Editing a nanobody against a Methylobacterium DUF305 protein

The target is a DUF305 domain-containing protein from Methylobacterium, possibly a single domain of it: MKSDAEDDASTREFKVADSAMMRDMDIPSTGDPEVDFHAHMIPHHNGAVAMAGVALKHAKDPATKAMAPKIVAAQATEISDMEAWLTRHGK

The starting nanobody, numbered sequentially like the target: QVQLQESGGGLVQAGGSLRLSCAAAGRTGSISLYGWFRQAPGKEREFVGTMNLRDGTPYYADSVKGRFIISRDNAKNTVYLQMNSLKPEDTAVYYCAAWRFDDRYGTAVAYWGQGTQVTVSS

This is the structural model for those sequences.
């Protein structure tokens, strides 16, 4: 098993994206399930977009190269909708 | 940091063609993916296609594959959407999007244009 210092560039970048997502998802729950759903799912989706960015940079497999932009596009639409919901509800 | 402006929208008859442009200004050298989206009145925003600037590879939604072509002009910092064989159901506001990926911090930033109207009459 490689240490973190010996990781390939793609491995390091996926690990960094993982860590950023977990940091951004570490938010206090309000107890309101609608608010908490939107507030937690946005950073979760941002993490998926960041991981797709790593794949866009490093992947060579055609199926993976096709999936990455599909994920970016789908998550972007959902992030926009969730942000709008929070704005409409004063959050 | 990055501003996107769509242009080229207008009124066209079914079966016709239009070419949209998305001009980018600012720190555009950091952008690695462009996307086109559209939103018809009363409907959710719909994905149209992407252009991966690292290798020039486009990817299209099934509803437009074979009719729409995404291309780029890196010297002008512009991405194009060539729309052929247009149908009334293609009527929508078309939006350009771009992504900057920061692999040092594991984040992504999206930039959106203001949109350009495309109307396809029967």

All structures and outcomes here are computed predictions, and experiments might show different effects on binding.

The first round combines L33I, Y105W and A108Y, and ranks far worse than the start. The binder's small A108 lies against target V49, whereas tyrosine hydrogen-bonds to target E13 and K57. W105 rests on target R23, and I33 exchanges target V72 for K57. The whole nanobody shifts, suggesting that the original fit cannot accommodate the added bulk.

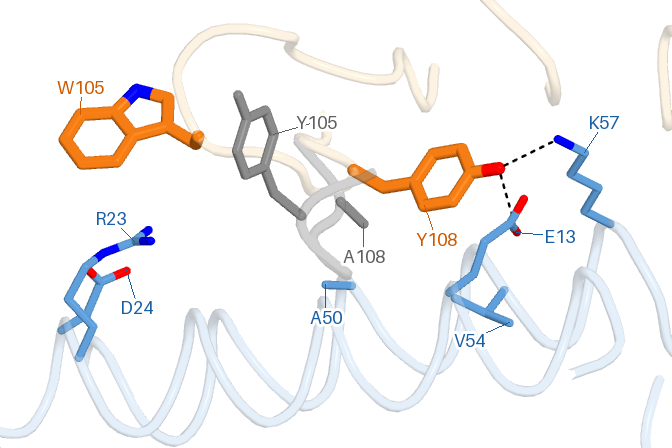
A108Y and Y105W near target E13, R23 and K57, with the old binder laid onto the new pose (old side chains gray, new orange, target blue). The close-ups each come from a single predicted structure, whose polar contacts are dashed; the discussion ignores those that don't recur across predictions.

Next come S32A, P58T and V109I, which leave the ranking about the same. None of these positions has steady contact with the target before or after, which probably explains their tolerance. The starting design stays.

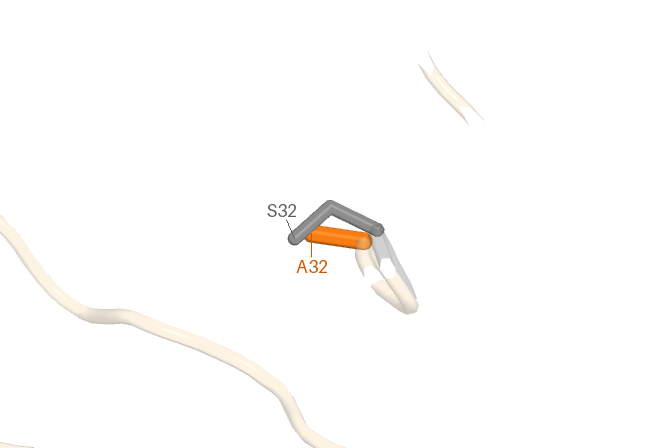
S32A, with no target residue close enough to draw.

With N52V, W99K and F101V, the design ranks far worse. The model can no longer place the nanobody with confidence. In the binder's CDR3 loop, W99 normally covers target V72, and F101 covers target V49, G53 and L56. A charged lysine and a short valine are likely poor substitutes for rings on this nonpolar helical surface.

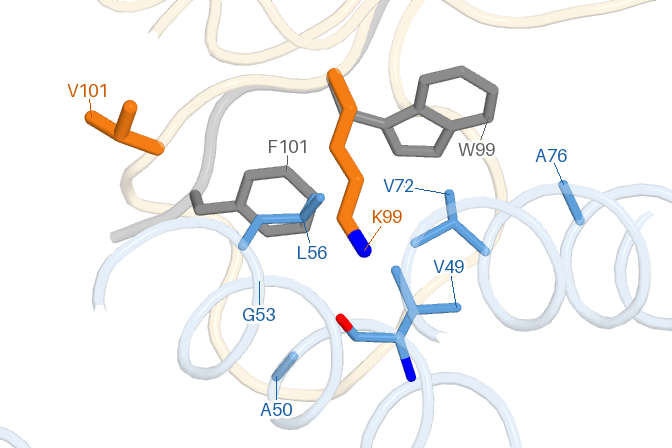
W99K and F101V laid onto the earlier pose, near target V49, G53, L56 and V72.

The set D55N, R104T and G106K is expected to hurt badly. No reliable pose emerges. Asparagine lacks the charge that pairs binder D55 with target K65, and lysine adds a long chain where G106 skims target V16, A17, A20 and A50. Either could be responsible; binder R104 only grazes the target.

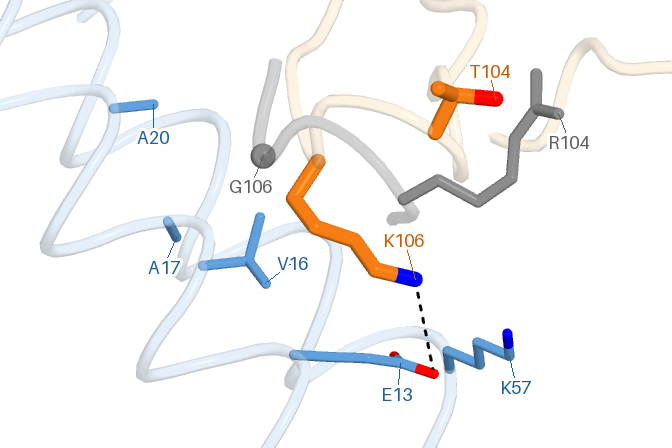
G106K and R104T near target E13, V16, A17 and A20.

Pairing L33I with R104K ranks worse. Binder position 104 brushes target V16 either way, while I33 keeps target L56 but trades V72 for P69. Isoleucine branches closer to the backbone than leucine and may fit this patch less well.

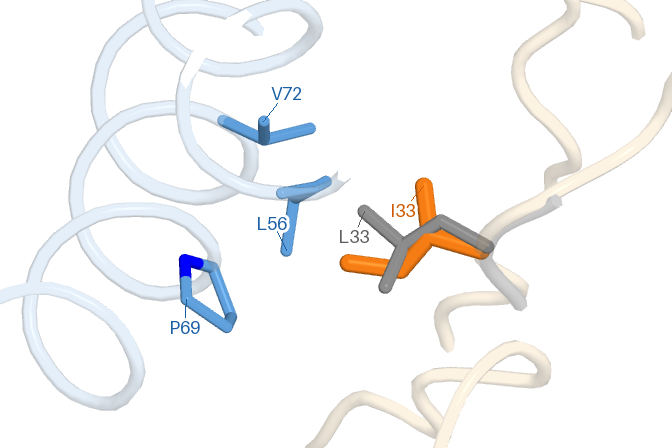
L33I beside target L56, P69 and V72.

A round of D55F, F101W and D103N ranks far worse. The binding arrangement becomes uncertain. Two salt bridges lose their acids, binder D55 to target K65 and binder D103 to target K57, and the ring at 101 grows. Their separate costs cannot be read from this result.

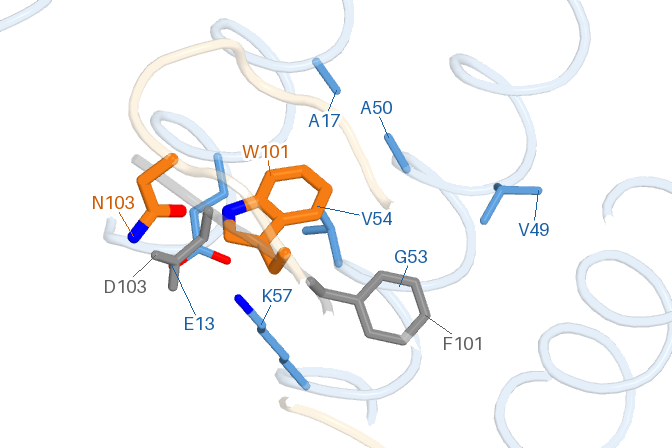
F101W and D103N near target E13, V49, G53 and K57.

D103T with R104D ranks better, and becomes the best design so far. Binder D103 pairs with target K57 but also presses against the like-charged target E13. Neutral threonine hydrogen-bonds to K57 and packs against E13 and V54, plausibly relieving repulsion while keeping a polar link. D104 itself brings a negative charge near E13, so the contacts do not explain what it contributes.

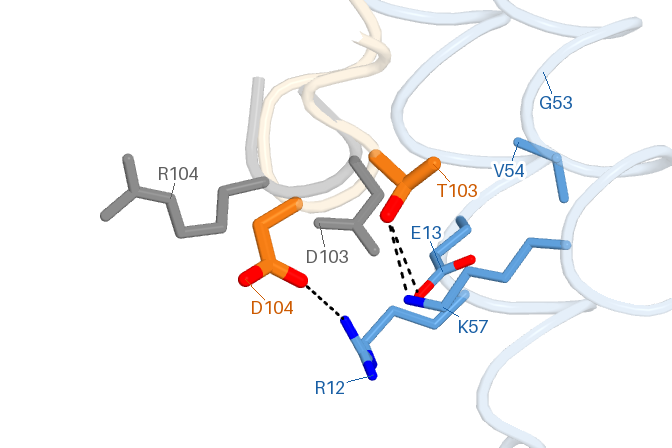
D103T and R104D near target E13, V54 and K57.

On this new background, F101Y and D104E are expected to hurt considerably. The binder's ring leaves target V49, G53 and L56 for A50 and V54, hydrogen-bonding to the backbone of E13. Binder T103 loses its hold on target V54 and K57, while E104 merely brushes V16. The hydroxyl may draw the ring out of a site better suited to plain hydrocarbon.

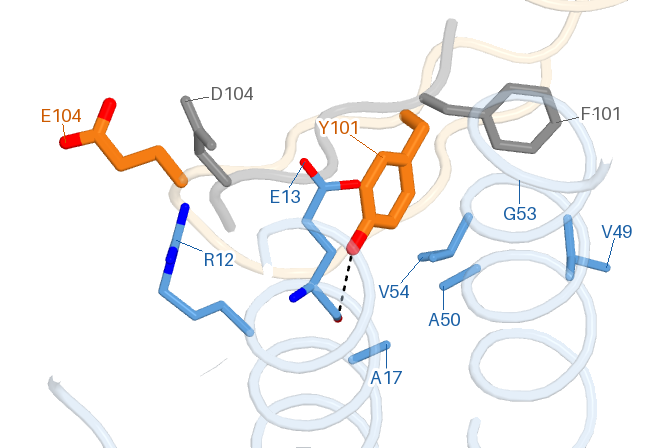
F101Y and D104E near target E13, V49, A50 and V54.

Y59F, F101V and G106L together rank far worse. The model finds no dependable placement. Binder Y59, which lies along target K65, A66 and P69, loses only a hydroxyl, so the smaller side chain at 101 and the larger one at 106 are likelier causes.

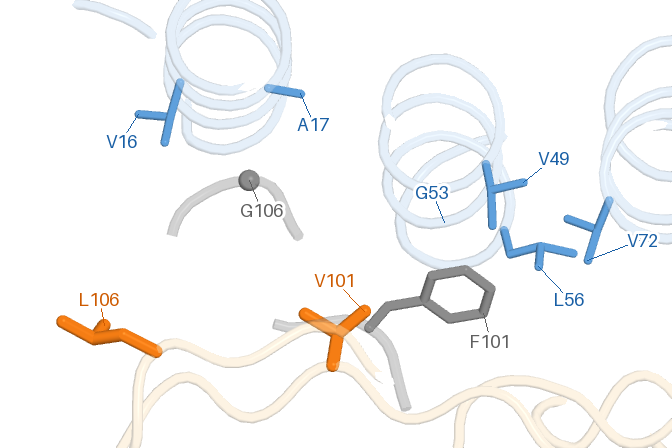
F101V and G106L laid onto the earlier pose, near target V16, A17, V49 and L56.

The following round, L33Y with D104N, also ranks far worse. Binder L33 here touches target L56, P69 and V72, but tyrosine keeps only L56, perhaps because it is too large to nestle among them. N104 removes the like charge near target E13, yet any benefit is outweighed.

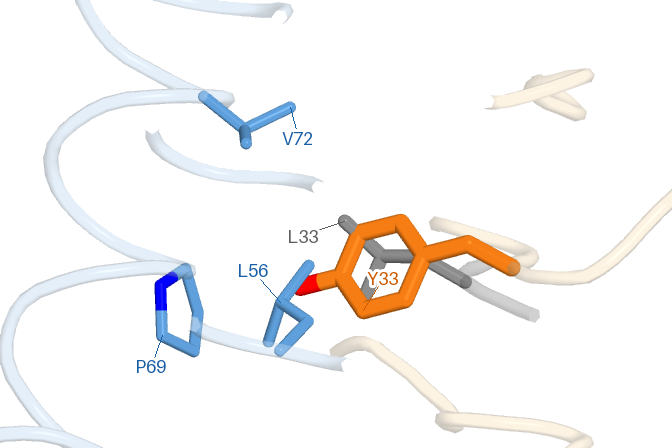
L33Y beside target L56, P69 and V72.

N52V, R54K and Y105R are expected to help, and all three are carried forward. Binder N52 hardly reaches target L56, whereas valine packs against both L56 and P69, a sensible match for two nonpolar residues. K54 hydrogen-bonds to the backbone of target K57, where arginine simply rested against that residue, and position 105 remains peripheral. Binder W99 gains target A76, although L33 loses target L56 and T50 loses target P69. The valine's packing is a plausible source of the gain, but is not tested alone.

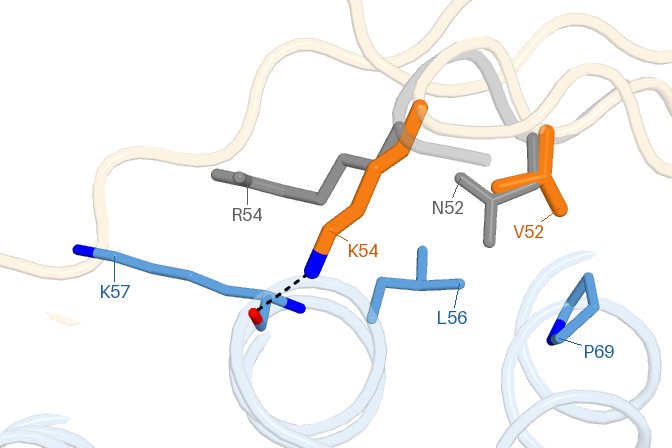
R54K and N52V beside target L56, K57 and P69.

Adding G29S, R100D and T107I makes little difference to the ranking, and they are not kept. Binder positions 29 and 100 have no steady target contact, even with the charge reversed at 100, and I107 only skirts target A20 and A50.

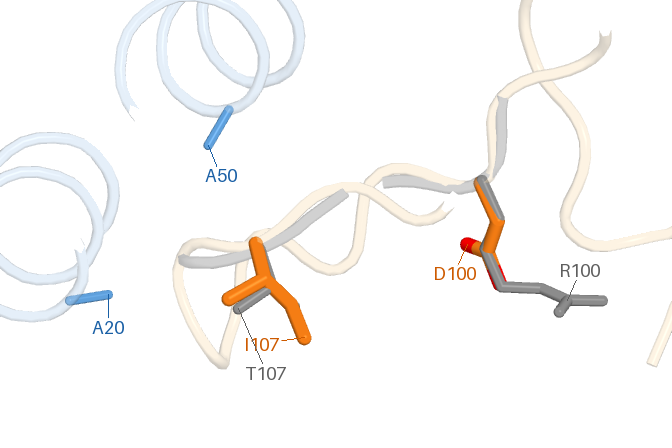
T107I and R100D, with target A20 and A50.

When R105L joins G106Y, the design ranks far worse. Tyrosine packs on target V16 and S19, and both new residues make backbone hydrogen bonds to target R23. However, the nanobody moves, and its framework F37 loses target A73 and T77. Glycine probably lets the loop lie closer to the helices than a large residue can.

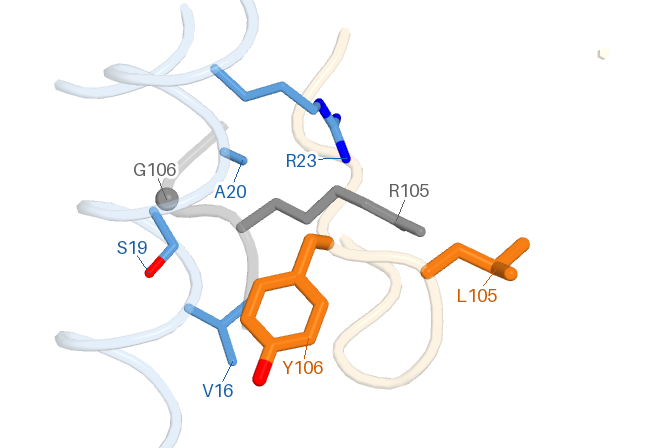
G106Y and R105L near target V16, S19 and R23, with the old binder laid onto the new pose.

Y59W with R105V ranks about level with the best design so far, which is retained. Tryptophan exchanges target A66 and P69 for K70, and valine grazes target V16 and A20 just as arginine does. Both binder positions appear to allow some variety.

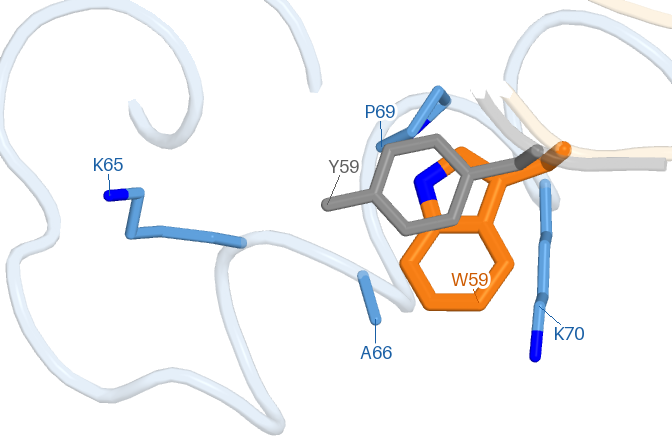
Y59W beside target A66, P69 and K70.

F101V and G106R are expected to hurt substantially. The pose shifts, with V101 lying on target E13 and V16, away from the phenylalanine's site, and R106 reaching target V16 and R23. Binder F37 again loses target A73 and T77. The resemblance to the G106Y round suggests that bulk at 106 contributes to the displacement.

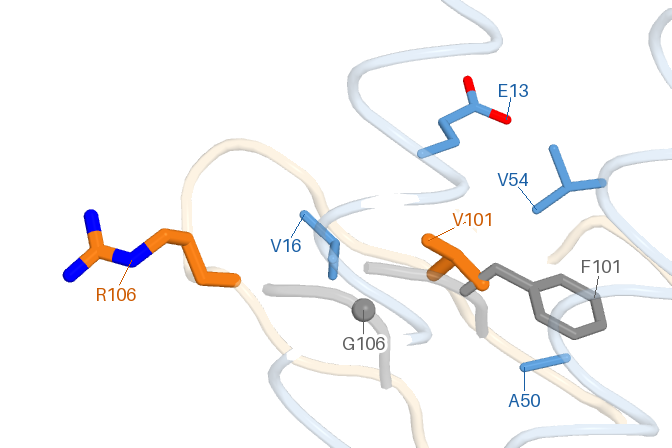
F101V and G106R near target E13, V16 and A50, with the old binder laid onto the new pose.

The pair Y59M and F101L ranks worse. Methionine keeps target P69 and swaps A66 for K70. Leucine touches only target G53, giving up V49 and L56, so a nonpolar side chain without the ring's breadth seems insufficient here.

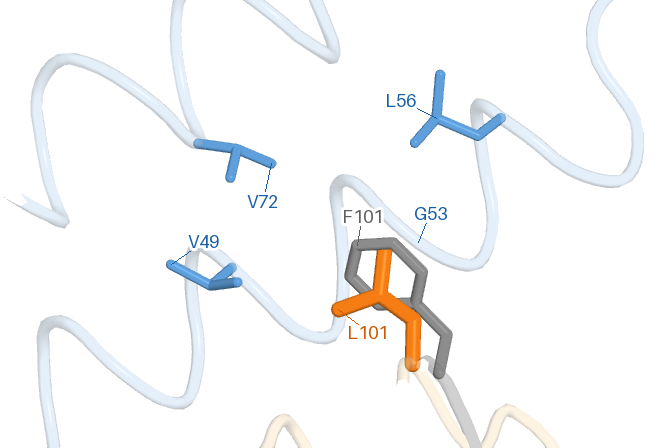
F101L beside target V49, G53 and L56.

The best design overall carries N52V, R54K, D103T, R104D and Y105R, and ranks better than the start, with a confidently predicted interface: QVQLQESGGGLVQAGGSLRLSCAAAGRTGSISLYGWFRQAPGKEREFVGTMVLKDGTPYYADSVKGRFIISRDNAKNTVYLQMNSLKPEDTAVYYCAAWRFDTDRGTAVAYWGQGTQVTVSS

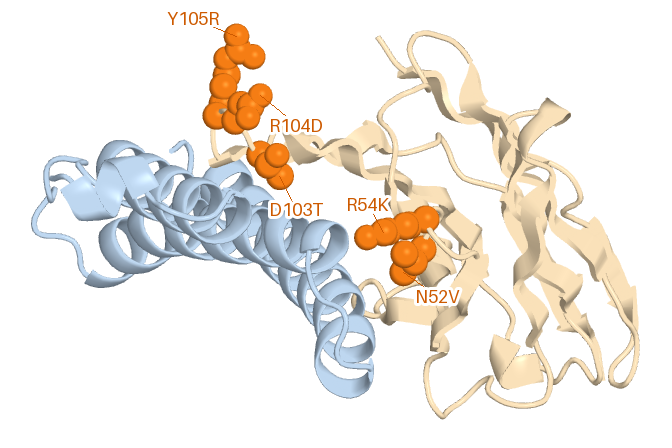
The final complex, with the target pale blue, the binder pale orange and the side chains that differ from the start as orange spheres.

Against this target, the predictions favor well-fitted nonpolar side chains across the helical face. Binder F101 spans target V49, G53 and L56, and W99 covers target V72 and A76. Leucine at 33 and valine at 52 meet the patch around target P69, Y59 lies on its edge, and framework F37 and F47 rest on target A73. Among polar contacts, the predictions favor an acid at binder 55 for target K65, lysine at 54 for the target K57 backbone, and a small neutral hydrogen-bonding residue at 103 between target E13 and K57.

Every variant that replaces F101, L33 or D55, or enlarges G106, ranks worse, although each also carries other edits. Those changes are best avoided, as is added bulk that wins new hydrogen bonds while displacing the nanobody from its predicted fit.